Student: Which surface of the target does this nanobody cover?

Tutor: It covers a patch of helix, strands and loops on an RNA-binding protein from Lachnospiraceae. All structures and outcomes here are computed, with no experiment behind them.

Student: The target sequence is: MIRWEPGYLAKSKAGHDKGEIFLIIREEGEYVYLMDGKSRTMEKPKKKKKKHLQPISYRNETIAAKLMADETVMNESVRQAIQYQKNTNPKKQEDVR

The starting binder, numbered sequentially rather than by an antibody scheme, is: DVQLVESGGGLVQPGGSLRLSCAASGRLDSIEYMGWFRQAPGKEREFIGAILWSTGSTYYAVSEKGRFTISRDNSKNTLYLQMNSLRPEDTAVYYCAAKPKVPYRPKGSQSYYWGQGTLVTVSS

What does aspartate in place of the binder's Pro103 do?

Tutor: That design is expected to be a much weaker binder. The CDR3 proline only grazes target Arg26 and Glu28, and the variant has no reliable placement. Lost loop rigidity or repulsion from Glu28 may be responsible.

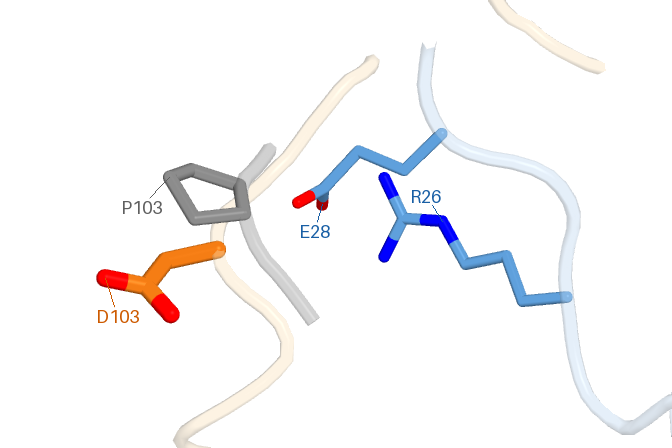
Aspartate (orange) in place of Pro103 (gray), overlaid on the earlier pose, with target Arg26 and Glu28 (blue). Here and below, any dashes link polar atoms that lie close in one sampled model; only those that persist from model to model count as bonds in the text.

Student: What about phenylalanine in place of Asp29, with serine in place of Leu52?

Tutor: This outperforms the start in silico and becomes the template, the design that further substitutions build on. Neither residue at CDR1 position 29 steadily touches the target. In CDR2, leucine rests against target Glu5, while serine hardly reaches it. Binder Tyr33 loses a hydrogen bond to target Met68's backbone, and binder Gln110 leaves target Asp70, so the contacts don't explain the gain.

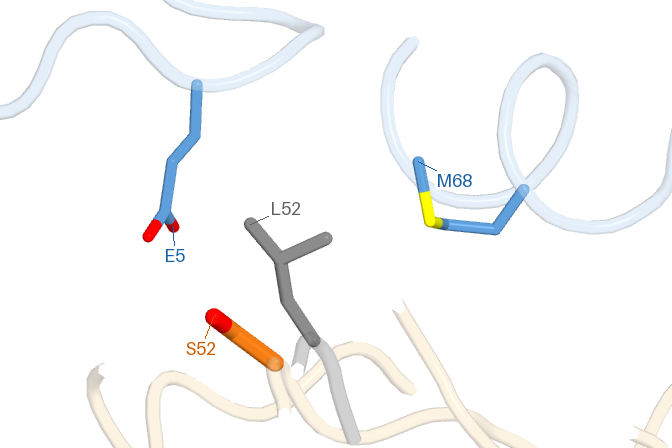
Serine in place of Leu52, with target Glu5 and Met68.

Student: And asparagine in place of the binder's Tyr33?

Tutor: It underperforms the template badly in silico. Both CDR1 side chains contact target Met68, and binder Gln110 and Tyr112 gain packing against target Asp70. A small polar amide probably covers methionine less well than an aromatic ring.

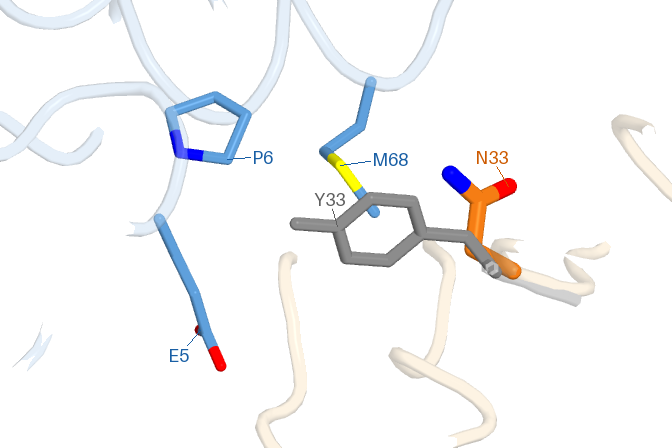
Asparagine in place of Tyr33, with target Glu5, Pro6 and Met68.

Student: Suppose the binder has arginine in place of both Tyr33 and Gln110?

Tutor: A weaker binder is expected. Arg33 lies against target Met68 and hydrogen-bonds to its backbone and that of Leu67. CDR3 position 110 trades a hydrogen bond with target Arg26 for contact with Asp70. Binder Tyr59 finds new partners in target Glu61 and Ala65, but CDR2 loses hydrogen bonds to target Glu5 and Arg59, which may outweigh the gains.

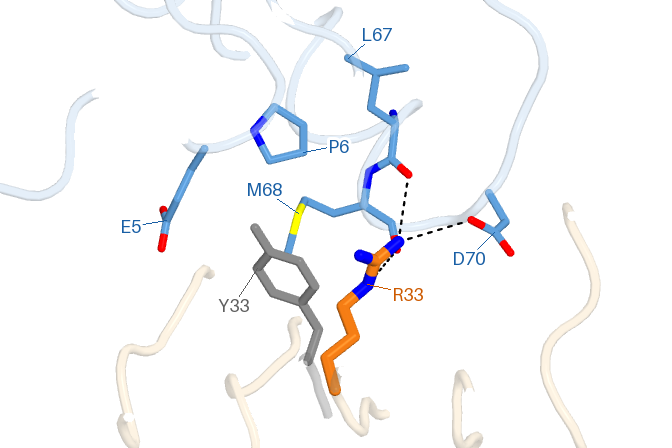
Arginine in place of Tyr33, with target Glu5, Pro6, Leu67, Met68 and Asp70.

Student: How about leucine in place of binder Tyr33 and glycine in place of Ser52?

Tutor: The pair underperforms by a wide margin in silico, with no dependable pose. It removes the ring against target Met68 and a serine that skims target Glu5. Glycine may also loosen CDR2, but the effects can't be separated.

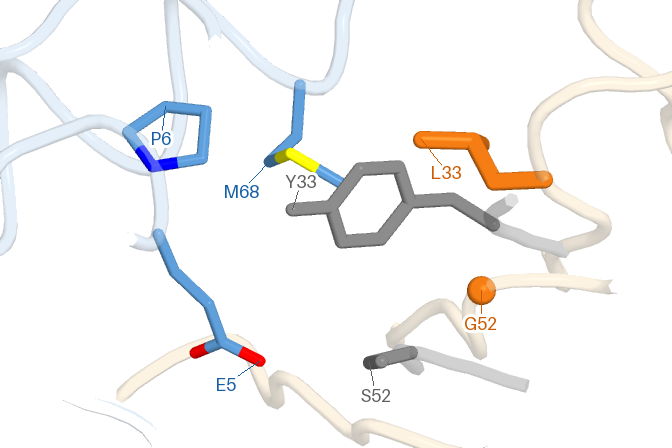
Leucine in place of Tyr33 and glycine in place of Ser52, with target Glu5, Pro6 and Met68.

Student: What follows from leucine in place of Ala50 and aspartate in place of Thr55?

Tutor: Far weaker binding is expected, and the variant's position is uncertain. In the template's CDR2, Ala50 touches target Met68 and Thr55 hydrogen-bonds to target Glu5. Leucine could crowd the methionine, and aspartate could repel the glutamate.

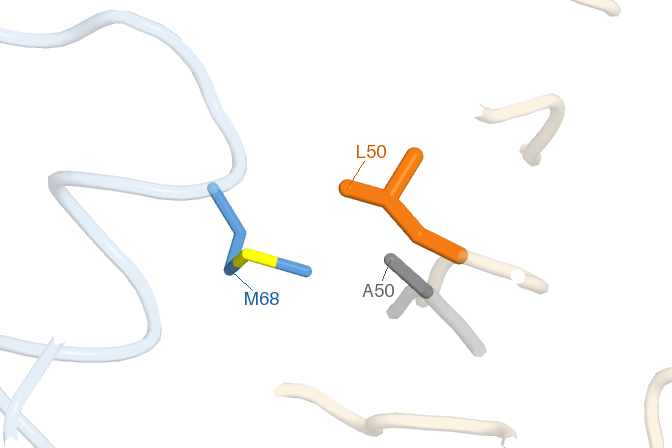
Leucine in place of Ala50, with target Met68.

Student: And isoleucine in place of binder Tyr33, with aspartate in place of Thr58?

Tutor: In silico it greatly underperforms, yielding no trustworthy complex. The template's Thr58, in CDR2, hydrogen-bonds to target Arg59 through its backbone, which aspartate could do in principle. Losing the ring on target Met68 is a plausible cause, though this design doesn't isolate it.

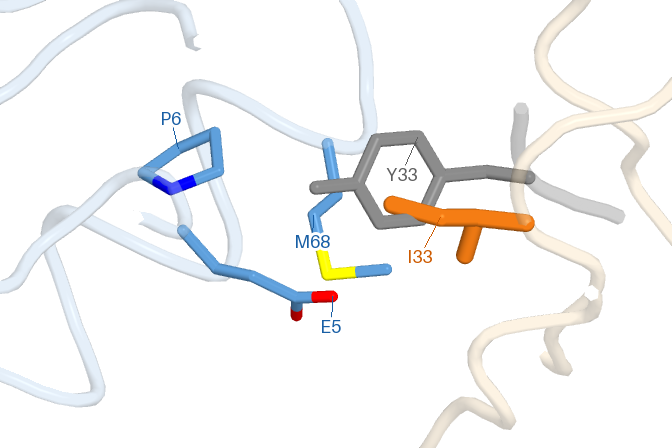
Isoleucine in place of Tyr33, with target Glu5, Pro6 and Met68.

Student: What does phenylalanine in place of Tyr59 do?

Tutor: It is expected to give a stronger binder, and this becomes the template. The CDR2 ring still lies against target Arg59, Ala64 and Met68, and now rests on target Glu5 instead of hydrogen-bonding to it. Perhaps the hydroxyl's bond doesn't repay the cost of shedding its water.

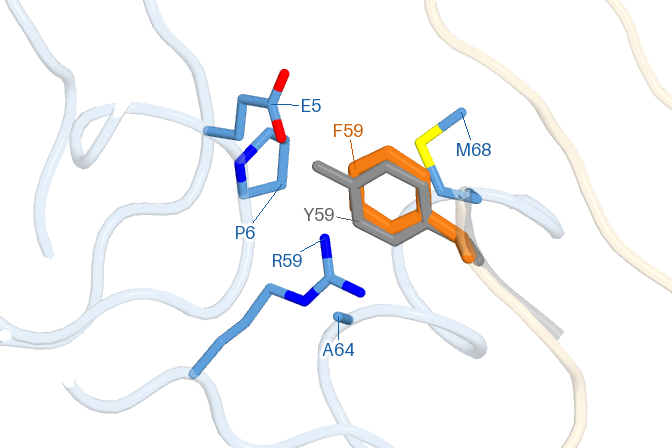
Phenylalanine in place of Tyr59, with target Glu5, Pro6, Arg59, Ala64 and Met68.

Student: How about isoleucine in place of Phe59 and tryptophan in place of Tyr104?

Tutor: That design underperforms in silico. Ile59 keeps target Ala64 and Met68 but exchanges Glu5 and Arg59 for Glu61 and Ala65, and binder Thr58 loses its backbone bond. In CDR3, Trp104 preserves the packing with target Ile25, Arg26, Tyr33 and Pro45, but lacks tyrosine's hydrogen bond to target Met42's backbone. Either substitution could account for the decline.

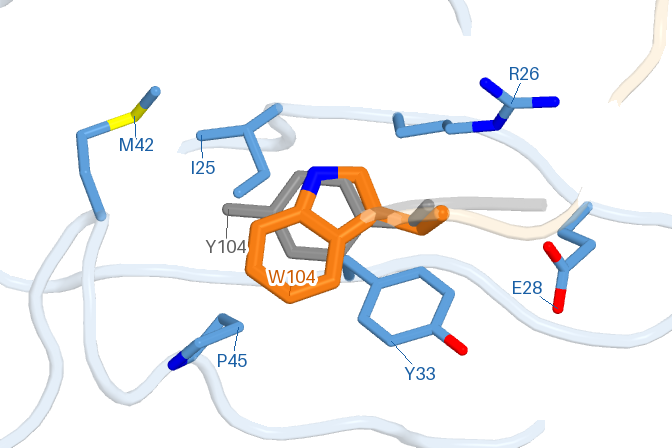
Tryptophan in place of Tyr104, with target Ile25, Arg26, Glu28, Tyr33, Met42 and Pro45.

Student: Consider tryptophan in place of Val102 and methionine in place of Tyr112.

Tutor: This is expected to be a far weaker binder, and no convincing pose emerges. In the template's CDR3, Val102's backbone hydrogen-bonds to target Arg26, and Tyr112 bonds to target Met68's backbone. Methionine has no hydroxyl to donate that bond, and tryptophan may be too bulky.

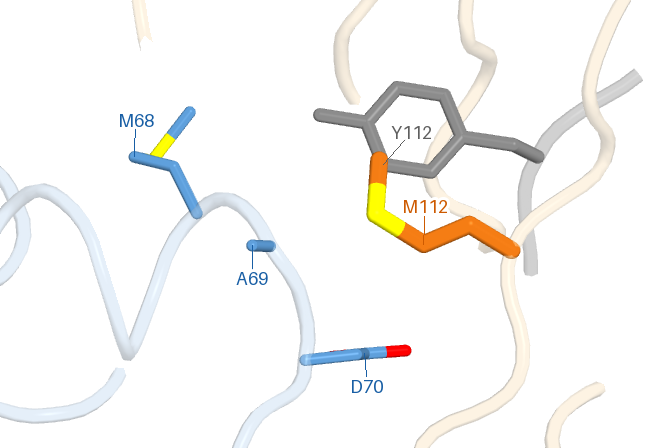
Methionine in place of Tyr112, with target Met68, Ala69 and Asp70.

Student: What about glycine in place of Pro106 and glutamine in place of Ser109?

Tutor: Together they outperform the template in silico, and both are carried forward. Proline leans on target Glu43, whereas glycine just brushes target Met42. Ser109 has no stable partner, but the longer glutamine hydrogen-bonds to target Arg26. Elsewhere in CDR3, Lys107 meets target Thr72, and Gln110 and Ser111 gain hydrogen bonds with target Asp70. Binder Glu32 loses its salt bridge to Arg26. Added flexibility, longer reach or both may help the loop settle.

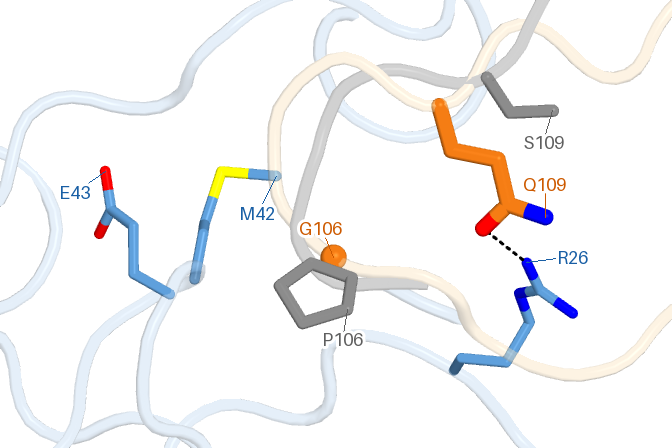
Glycine in place of Pro106 and glutamine in place of Ser109, with target Arg26, Met42 and Glu43.

Student: On this template, what does tyrosine in place of Phe59 do?

Tutor: The binder is expected to be weaker. Tyrosine keeps the ring's packing and adds a hydrogen bond to target Glu5, while binder Gln110 loses its bond to target Asp70's backbone. Both backgrounds thus favor phenylalanine, so an extra hydrogen bond need not help.

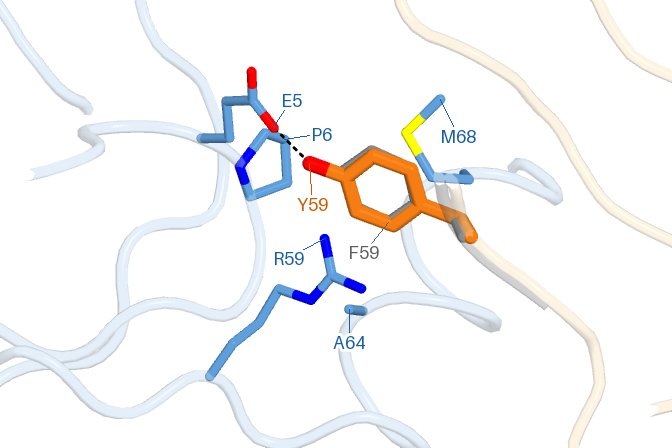
Tyrosine in place of Phe59, with target Glu5, Pro6, Arg59, Ala64 and Met68.

Student: And glutamine in place of Val102?

Tutor: It performs about the same in silico, and the template stays. The bond to target Arg26 survives, presumably because it uses the binder's backbone. Binder Gln110 loses its bond to target Asp70 here too, suggesting that contact is dispensable.

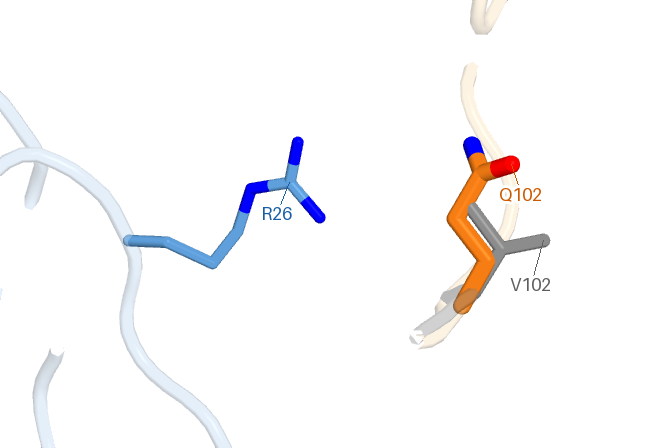
Glutamine in place of Val102, with target Arg26.

Student: What happens with histidine in place of Ser52 and serine in place of Phe59?

Tutor: The design underperforms heavily in silico. Histidine makes fuller contact with target Glu5, but Ser59 scarcely reaches target Arg59 and Met68. Despite some new packing elsewhere, binder Thr58, Val62 and Lys107 lose interactions with target Arg59, Thr62 and Glu43, respectively. The missing ring is a likely cause, though histidine may contribute.

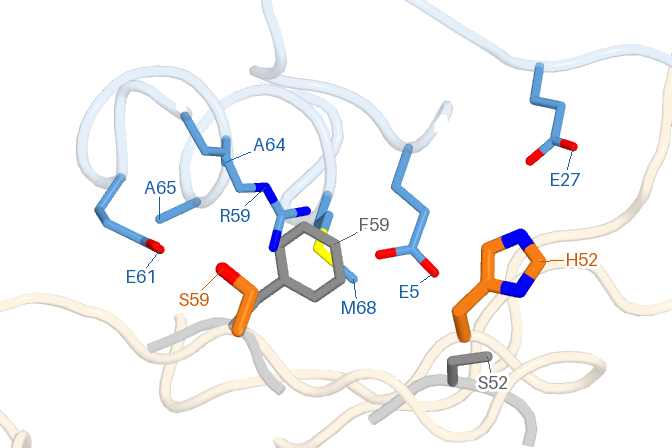
Serine in place of Phe59 and histidine in place of Ser52, with target Glu5, Arg59, Ala64 and Met68.

Student: How about leucine in place of Ser52 and histidine in place of Thr55?

Tutor: A much weaker binder is expected. Leucine, like serine, only skims target Glu5. Thr55 sits against target Ile2, whereas histidine finds no lasting contact. Binder Phe59 shifts from target Glu5 toward Glu61 and Ala65, and binder Thr58 and Val62 lose their contacts. The larger side chains may displace CDR2.

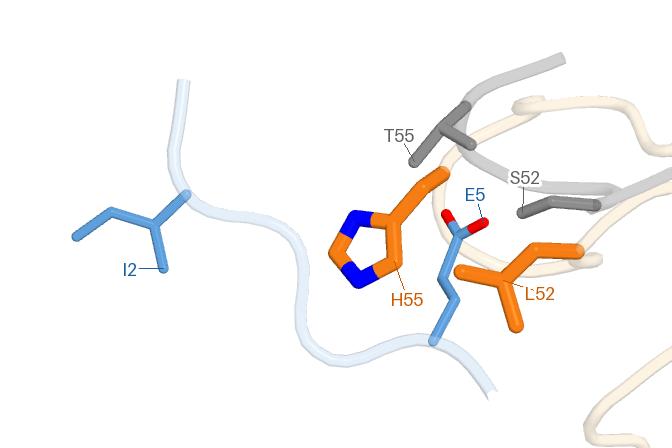
Histidine in place of Thr55 and leucine in place of Ser52, with target Ile2 and Glu5.

Student: And lysine in place of Tyr104, with isoleucine in place of Gln110?

Tutor: It underperforms severely in silico and cannot be placed with confidence. Lysine lacks the broad ring that covers target Ile25, Arg26, Tyr33 and Pro45, and isoleucine's side chain cannot hydrogen-bond to target Asp70's backbone. The ring is probably the greater loss, but the substitutions aren't separated.

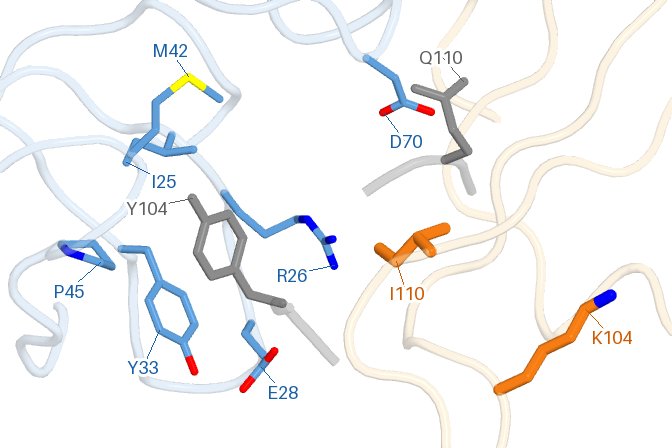
Lysine in place of Tyr104 and isoleucine in place of Gln110, overlaid on the earlier pose, with target Ile25, Arg26, Tyr33, Met42, Pro45 and Asp70.

Student: Which design ranks highest overall?

Tutor: The template carrying Phe29, Ser52, Phe59, Gly106 and Gln109. It is expected to be a much stronger binder than the start, with a confidently predicted interface. Its sequence is: DVQLVESGGGLVQPGGSLRLSCAASGRLFSIEYMGWFRQAPGKEREFIGAISWSTGSTFYAVSEKGRFTISRDNSKNTLYLQMNSLRPEDTAVYYCAAKPKVPYRGKGQQSYYWGQGTLVTVSS

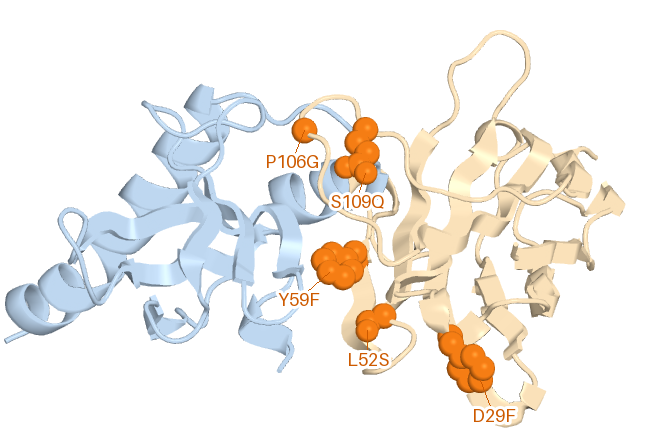
The final complex, with the target pale blue, the binder pale orange and side chains differing from the start as orange spheres.

Student: So what does this target want from a binder?

Tutor: The predictions favor aromatic rings around target Met68: binder Tyr33, Phe59, Tyr112 and framework Phe47, although Phe47 is never varied. They also favor binder Tyr104 against target Ile25, Arg26, Tyr33 and Pro45, with its hydroxyl reaching Met42's backbone. Around these anchors they prefer small residues at binder positions 50, 52 and 55, and a CDR3 pairing Gly106 with Gln109 and offering polar partners to target Arg26 and Asp70. Binder position 102 tolerates glutamine.

They disfavor removing the binder's rings at 33, 59, 104 or 112, adding a hydroxyl at 59, crowding CDR2, and aspartate at 103. Preferences drawn only from paired substitutions are the less certain ones.